The target was an amidinotransferase, or possibly one domain of it.

Target sequence: MNDIWGLEPSARSEYGSLEQALVHEPGDEFNSVVDPDAWNWDGLPRQEKAAKEHRSLVEELESNGVEVLTLEGVTESLAESLFVRDVGFAIGGGIVVGKMVEETRHGEERRLSERMTELGAPIYHTVHGDGGFEAGNMVWIDRDTVAIGRSQTTNAAGIRQVRTVLETFGVEVIEVPIFGSTESTGQTHLALVFSMVAPDLALVYSEAVPPEFLDMLHDRGIETISVPMREQRNRATSTIVVDPGTVLLPSGNHRVRAALTDRGFHVIELSLREIRKAGGGPKGLVLPSSRTVTGE

Starting minibinder sequence: MKEEIRKMVKEFNKKDQEGDFEEAEAIARKYVKELKGSISLEELLRIAKEIAKEDPELEDLDWDLLEYLIELAWREA

Here is the predicted structure of the unmutated complex.
């Protein structure tokens, strides 16, 4: 398959070595937002400063061995295109493209499809019809198990379409209802409230998920670090594992950083304060296109 | 008292803007430990916020972060 396409995307782990990722530095489309409330933004980020923050993230990824690909070609109306993770995911040498539920994000799907095809990646599926699926709701538990949040940004019909593809790769889907609707704590996407940082360790904003989900994690031998609300507002759950034991974390999350360093993690902190005004965290800025499954 | 608080805010912001995040946190902890016996938390925060508003060199100060770190240091002191 990849011999005729050139790119071999597969990322079915949250904690294996990140080998290759797609990003988009915020450009002129980021300046098109004039009413932050209409976009659920906390204010108007200064584009030049947000772009500088984004370049610092890319530099950290590259210095840790990550090959960085760029989305490119974003049009003026797609101000949230920097959150590329939400638009799709990579498995089995190809890409699955979601269907954005948020009206302000309609069209991001087409650009991702076009770009991944240009880069040499086949498209396995594009969510369509009555399905809604934003891949920010998708968090890998292990190589054969993925959690998918059911929220205002991903519905049962979208999950059914994605499950059909995932089952061909032997992946079990666990659906997770997400409680609440507060944008300030990220309860729009599962990956903003739950993050696997090692095969046996997760960060979780416990108020946003069912107790049964926490029980399931514990039954699998996964320890949970409960993220306090104050640090959740600062996106402490939105982490990127670049290599086993090495984690990118937004700066200023003292308790989460301490919990990780106490467990032997190397923690790399980044200031993403301008970008955070647009509602996301570092995890949403990065669509993993290749990640190892070494989660020992 | 206001002079000492101004020193805290400026030193914090300098380290935070330089990306020296561990030192920025340590600065907040150091000053809170020194000040706790002399001032209430409410007065400390009020004065620090006033300083942040007065000084144009502090326009990039992350007030929410500094407030959080002062409160955290206060609880731990």
């Amino acid at each position: 398959m990849n011999d005729i396409w050139g790119l071999e995307p597969s990322a079915r782990s949250e904690y294996g070595s990140l080998e290759q990722a797609l990003v988009h530095e915020p450009g002129d489309e980021f300046n098109s937002v004039v009413d932050p409330d209409a976009w659920n933004w906390d204010g108007l980020p200064r584009q030049e400063k947000a772009a500088k923050e984004h370049r610092s993230l890319v530099e950290e990824l590259e210095s840790n061995g990550v090959e960085v690909l760029t989305l490119e070609g974003v049009t003026e109306s797609l101000a949230e295109s920097l959150f590329v993770r939400d638009v799709g995911f990579a498995i089995g040498g190809g890409i699955v493209v979601g269907k954005m539920v948020e009206e302000t994000r309609h069209g991001e799907e087409r650009r991702l499809s076009e770009r991944m095809t240009e880069l040499g990646a086949p498209i396995y599926h594009t969510v369509h019809g009555d399905g809604g699926f934003e891949a920010g709701n998708m968090v890998w538990i292990d190589r054969d198990t993925v959690a998918i949040g059911r929220s205002q940004t991903t519905n049962a019909a979208g999950i059914r379409q994605v499950r059909t593809v995932l089952e061909t790769f032997g992946v079990e889907v666990i659906e997770v209802p997400i409680f609440g609707s507060t944008e300030s704590t990220g309860q729009t996407h599962l990956a903003l409230v739950f993050s696997m940082v090692a095969p046996d360790l997760a960060l979780v904003y416990s108020e946003a998920v069912p107790p049964e989900f926490l029980d399931m994690l514990h039954d699998r031998g996964i320890e949970t670090i409960s993220v306090p609300m104050r640090e959740q507002r600062n996106r402490a759950t939105s982490t990127i594992v670049v290599d086993p034991g090495t984690v990118l974390l937004p700066s200023g999350n003292h308790r989460v950083r301490a919990a990780l360093t106490d467990r032997g993690f190397h923690v790399i902190e980044l200031s993403l304060r301008e970008i955070r005004k647009a509602g996301g965290g570092p995890k949403g800025l990065v669509l993993p296109s290749s990640r190892t499954v070494t989660g020992e | 008292m206001k002079e000492e608080i101004r020193k805290m805010v400026k030193e914090f912001n300098k380290k935070d803007q330089e990306g020296d995040f561990e030192e920025a946190e340590a600065i907040a902890r150091k000053y809170v430990k020194e000040l706790k016996g002399s001032i209430s938390l409410e007065e400390l925060l009020r004065i620090a916020k006033e300083i942040a508003k007065e000084d144009p060199e502090l326009e990039d100060l992350d007030w929410d972060l500094l407030e959080y770190l002062i409160e955290l240091a206060w609880r731990e002191a």

Every structure and binding effect described here was computed, not measured.

The first variant carried D16I in helix 1 of the binder, where the aspartate had formed a salt bridge with target R273. Predicted binding was far weaker than for the starting design, which remained the reference, the best design so far and the basis for the next variant. No reliable bound structure was obtained. Isoleucine cannot pair with arginine, so the lost charge was a plausible cause.

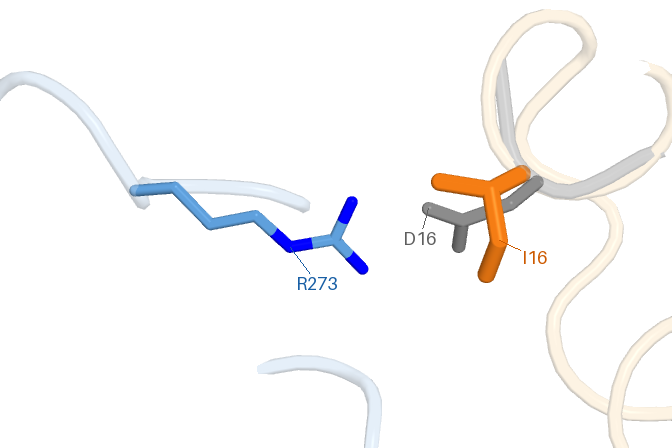
D16I overlaid on the reference pose near target R273, with the old side chain in gray, the new one in orange and target residues in blue. In every panel, a dashed line is a polar contact in that particular model; the discussion ignores those that don't recur across predictions.

E22Q altered a glutamate in binder helix 2 that had only grazed target R257. The modelled interaction became much stronger, and this variant became the reference. Q22 now rested against R257. One closer contact hardly explained so large a gain, although removing a negative charge near target E269 and the acidic residues of helix 2 may also have eased repulsion.

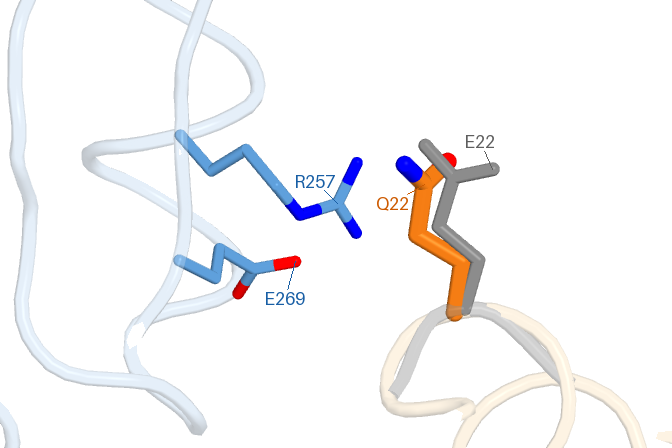
E22Q with target R257 and E269.

D60Q and Y68Q were introduced together. D60, in a binder loop, had made salt bridges with target R46 and K49, while Y68, in helix 4, had lain against target R230 and E231 and hydrogen-bonded to the latter. Predicted binding was greatly reduced, and neither mutation was kept. The binder could not be placed with confidence. Loss of the charge, the aromatic ring or both could have been responsible.

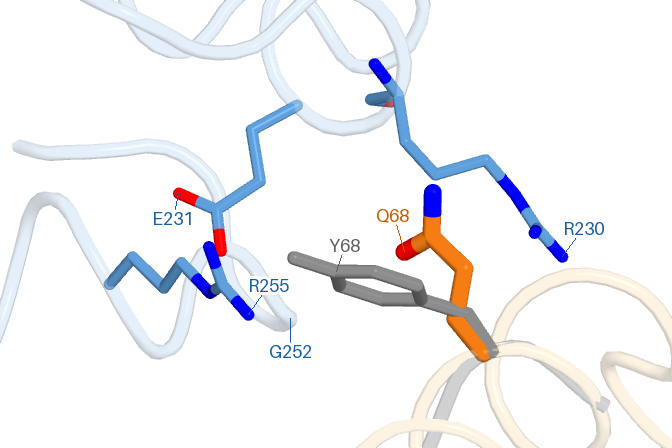
Y68Q overlaid on the reference pose, with target R230, E231, G252 and R255.

D16E lengthened by one methylene group the binder side chain that paired with target R273. This mutation was expected to hurt binding and was set aside. E16 retained the salt bridge and added a hydrogen bond to target S271, so the contacts alone did not explain the decline. The shorter aspartate may have reached R273 with less strain or less loss of flexibility.

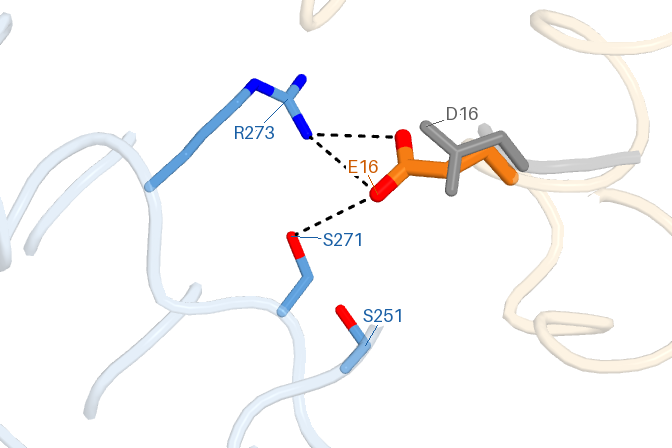
D16E with target S251, S271 and R273.

Y68L put an aliphatic side chain in place of the binder tyrosine that contacted target R230 and E231. The modelled interface deteriorated sharply, and the reference stood. The bound arrangement was too uncertain to assign new contacts. Leucine has neither a flat ring nor a hydroxyl to offer E231, which suggested that hydrophobicity alone was insufficient here.

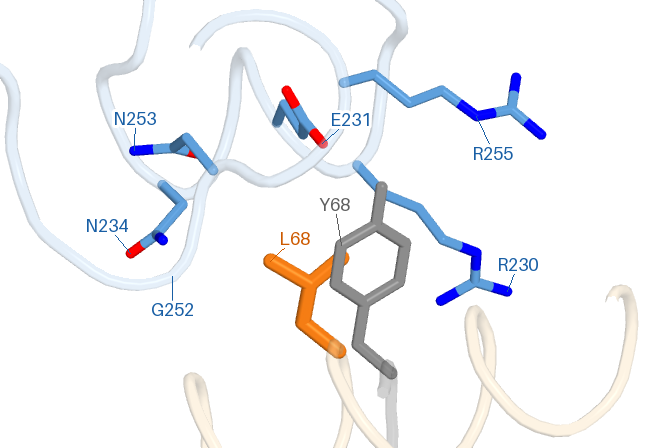
Y68L among target R230, E231, N234, G252, N253 and R255.

Another variant combined D62E with Y68K. Binder loop residue D62 had packed against target R273 and formed a salt bridge with it, and Y68 had engaged target R230 and E231. The pair made predicted binding much weaker and was discarded. No dependable pose emerged. Lysine may have been repelled by R230, or the longer glutamate may have fitted poorly, but their effects could not be separated.

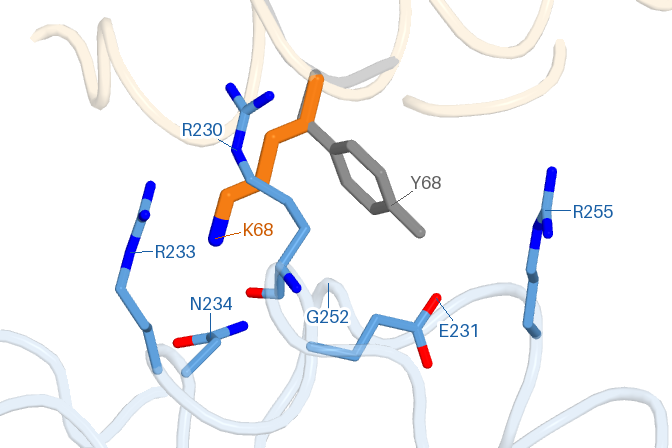
Y68K overlaid on the reference pose, with target R230, E231, R233, N234, G252 and R255.

D64F and R75E both lay in binder helix 4. D64 had made a backbone hydrogen bond with target R230, and R75 had sat close to the similarly charged target R255. Predicted binding was improved, and both mutations entered the reference. F64 packed against target R230, R233 and N234, while E75 formed a salt bridge with R255. An aromatic ring can lie along arginine side chains, and the charge reversal replaced repulsion with attraction. Either or both could have produced the gain.

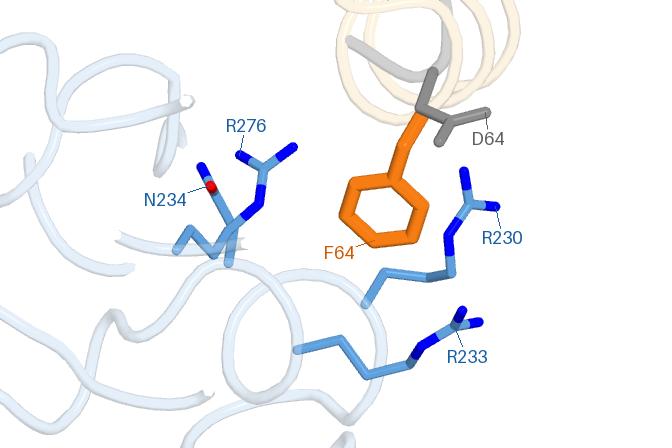
D64F with target R230, R233, N234 and R276.

D60P replaced the binder loop aspartate that bridged target R46 and K49. The modelled interaction became far weaker, so D60 was retained. The prediction did not settle on a trustworthy complex. Proline removes the negative charge and restricts the backbone, and either change might have disengaged the loop from these basic residues.

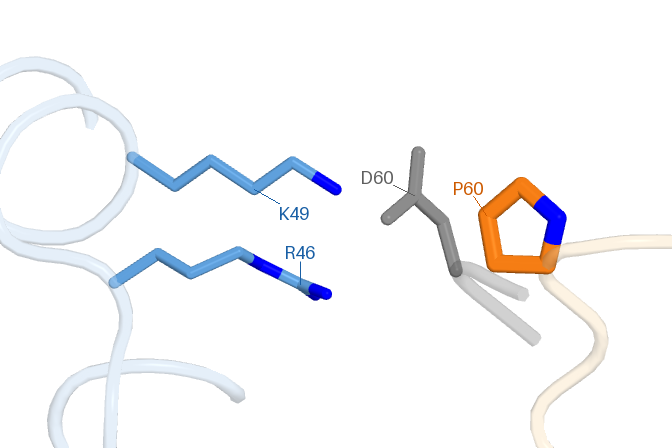
D60P with target R46 and K49.

E67K reversed the charge of a binder helix 4 residue that had formed a salt bridge with target R230. A large reduction in predicted binding followed, and the mutation was dropped. K67 placed a positive charge beside R230, and binder F64 lost its packing against target R233 and N234. Repulsion probably disturbed the seating of this stretch of helix.

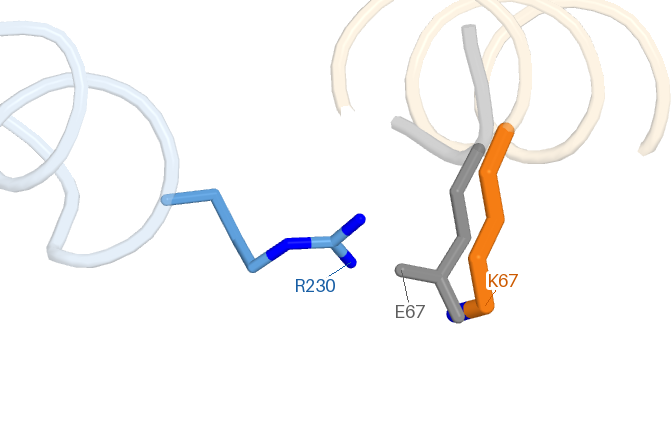
E67K with target R230.

E25Y was paired with F64E. In binder helix 2, E25 had hydrogen-bonded to target H254 and formed a salt bridge with target R257, while lying near the like-charged target E269. F64 had covered target R230, R233 and N234. Predicted binding was weaker, leaving the reference as it was. Y25 packed against H254 without the former polar contacts, E64 scarcely reached R230, and binder E67 lost its salt bridge to R230. The decline could have reflected lost packing, lost charge pairing or both.

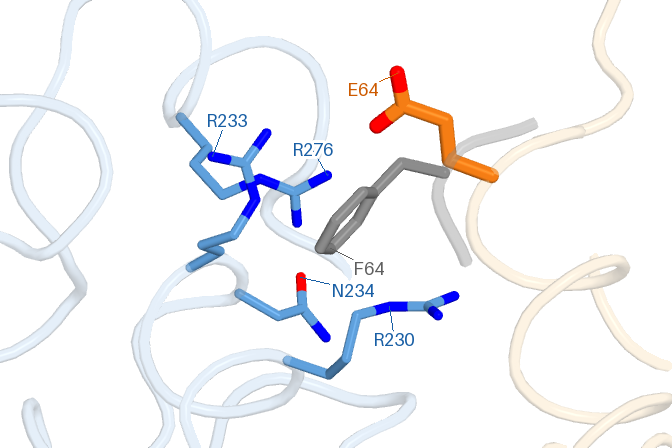
F64E with target R230, R233, N234 and R276.

A73L enlarged a binder helix 4 residue that had no persistent contact with the target. The modelled interface improved, and the variant was adopted as the reference. L73 made no persistent contact either, but other contacts shifted. Binder L65 gained packing against target N234 and R273, and binder Y68 against target H254. The binder also lost the E25 hydrogen bond to H254, the D62 salt bridge to R273 and the F64 contact with N234. The benefit was presumably indirect, perhaps arising from altered packing between the binder's helices.

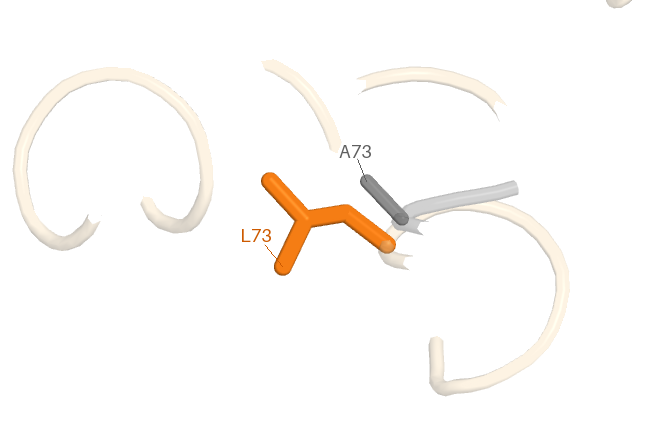
A73L, with no target residue near enough to be drawn.

Y68R exchanged the binder tyrosine that now touched target R230, E231 and H254 and still hydrogen-bonded to E231. It was expected to hurt binding severely and was not carried forward. The binder's position could not be established reliably. Although arginine could in principle pair with E231, the similar result with uncharged leucine pointed to loss of the tyrosine itself as the common cause.

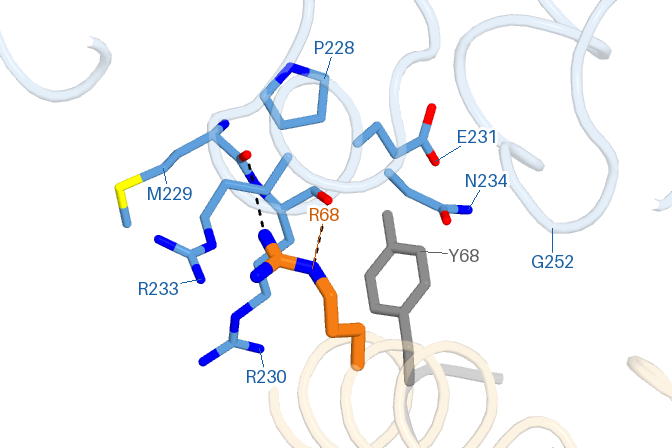
Y68R among target P228, M229, R230, E231, R233, N234 and G252.

D62Y placed an aromatic ring in the binder loop, where the aspartate lay against target R273 and by now formed a salt bridge with target R276. Predicted binding was far weaker, and the aspartate stayed. No credible pose was available for inspection. A bulky neutral residue was probably a poor substitute for a small anion beside two arginines.

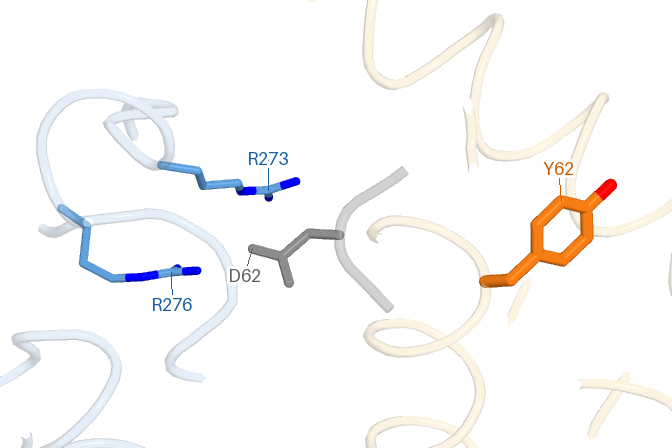
D62Y overlaid on the reference pose, with target R273 and R276.

F21Y added a hydroxyl to the binder helix 2 ring that rested on target S251, E269, L270 and S271. Predicted binding was essentially unchanged, and the reference kept F21. Y21 preserved the packing against S251, E269 and L270 and hydrogen-bonded to the backbone of S271. The ring appeared to do most of the work, with the new bond perhaps only repaying the cost of removing water from the hydroxyl.

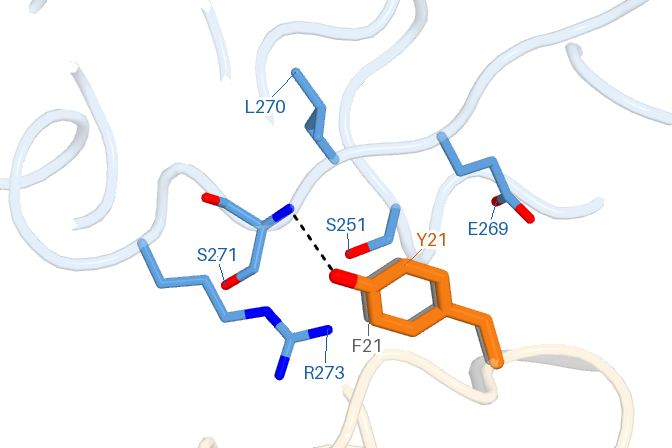
F21Y with target S251, E269, L270, S271 and R273.

D62H substituted histidine for the binder aspartate that contacted target R273 and R276. The modelled interaction weakened greatly, and the variant was rejected. Its placement on the target was uncertain. Like tyrosine, histidine is larger than aspartate and offers no negative charge, consistent with a need for a compact acid at this position.

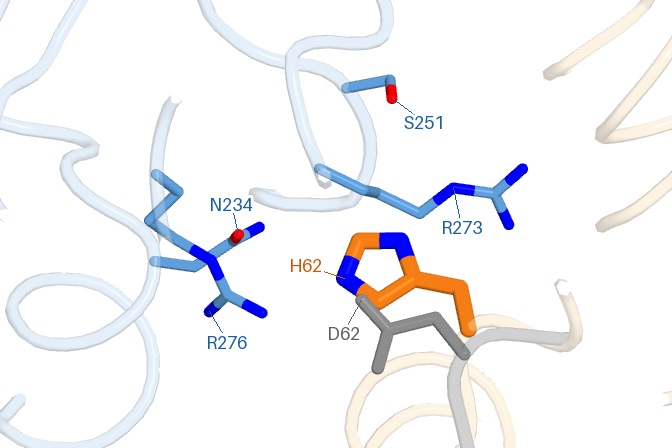
D62H with target N234, S251, R273 and R276.

E71S shortened and neutralized a binder helix 4 side chain that had paired with target R230. The mutation was expected neither to help nor to hurt appreciably, and it was not adopted. S71 had no lasting target contact, and binder E75 lost its salt bridge to target R255. Meanwhile, binder Q17 gained a hydrogen bond to target K49, and binder F64 a backbone hydrogen bond to R230. These gains may have offset the losses, or the two salt bridges may have contributed little.

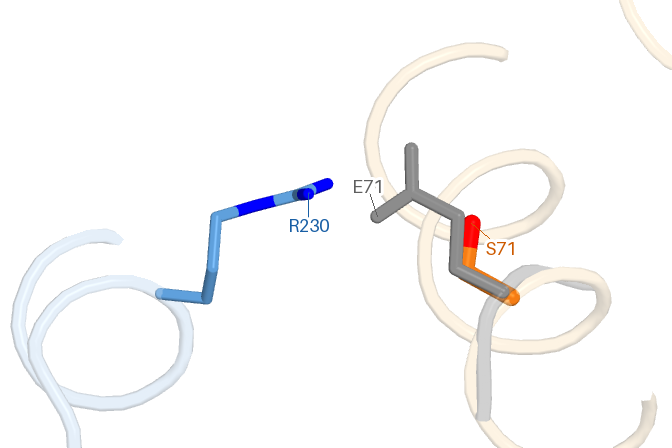
E71S with target R230.

F21H and L65M were made together. Binder F21 had contacted target S251, E269, L270 and S271, and L65, in helix 4, had packed against target N234 and R273. The modelled interface deteriorated substantially, and both mutations were left out. H21 kept S251 and E269 and hydrogen-bonded to S271 but lost L270. M65 lay against target G252 instead of its former partners, and binder D62 regained its salt bridge with R273. Poorer packing at either mutated position could have outweighed the added polar contacts.

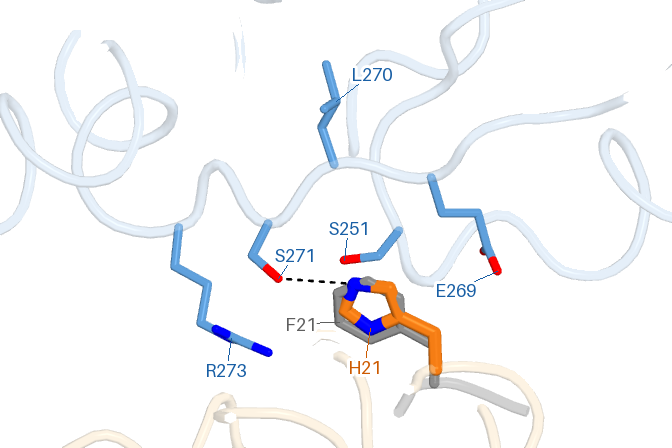
F21H with target S251, E269, L270, S271 and R273.

The best design overall carried E22Q, D64F, A73L and R75E. Its interface was modelled with confidence, and its predicted binding was far stronger than that of the starting design.

Final minibinder sequence: MKEEIRKMVKEFNKKDQEGDFQEAEAIARKYVKELKGSISLEELLRIAKEIAKEDPELEDLDWFLLEYLIELLWEEA

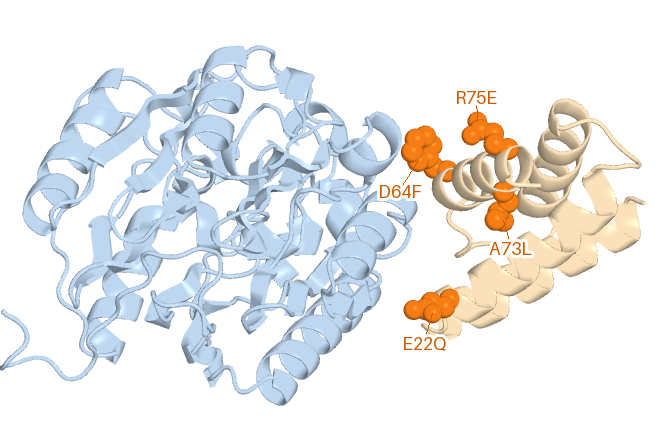
The final complex, with the target in pale blue, the binder in pale orange and the side chains that differ from the start as orange spheres.

Against this arginine-rich surface, the predictions favored a binder that combined well-placed acids with aromatic and aliphatic packing. Aspartate was preferred at binder position 16, facing target R273, at 60, facing R46 and K49, and at 62, beside R273 and R276. Even glutamate was less suitable at 16. Packing came from binder Y68 against target R230, E231 and H254, from phenylalanine or tyrosine at 21 against target S251 and E269 to S271, and from F64 against target R230 and R233. Binder L65 added contacts with target N234 and R273, as did L69 and L72 with target H254.

The predictions also favored glutamine at binder position 22 and leucine at 73, although neither was among the final interface contacts. F64 and E75 were supported only as a pair, and position 71 tolerated serine. The changes to avoid were replacing Y68, removing the charge at 16, 60 or 62, and placing a positive charge at 67 beside target R230.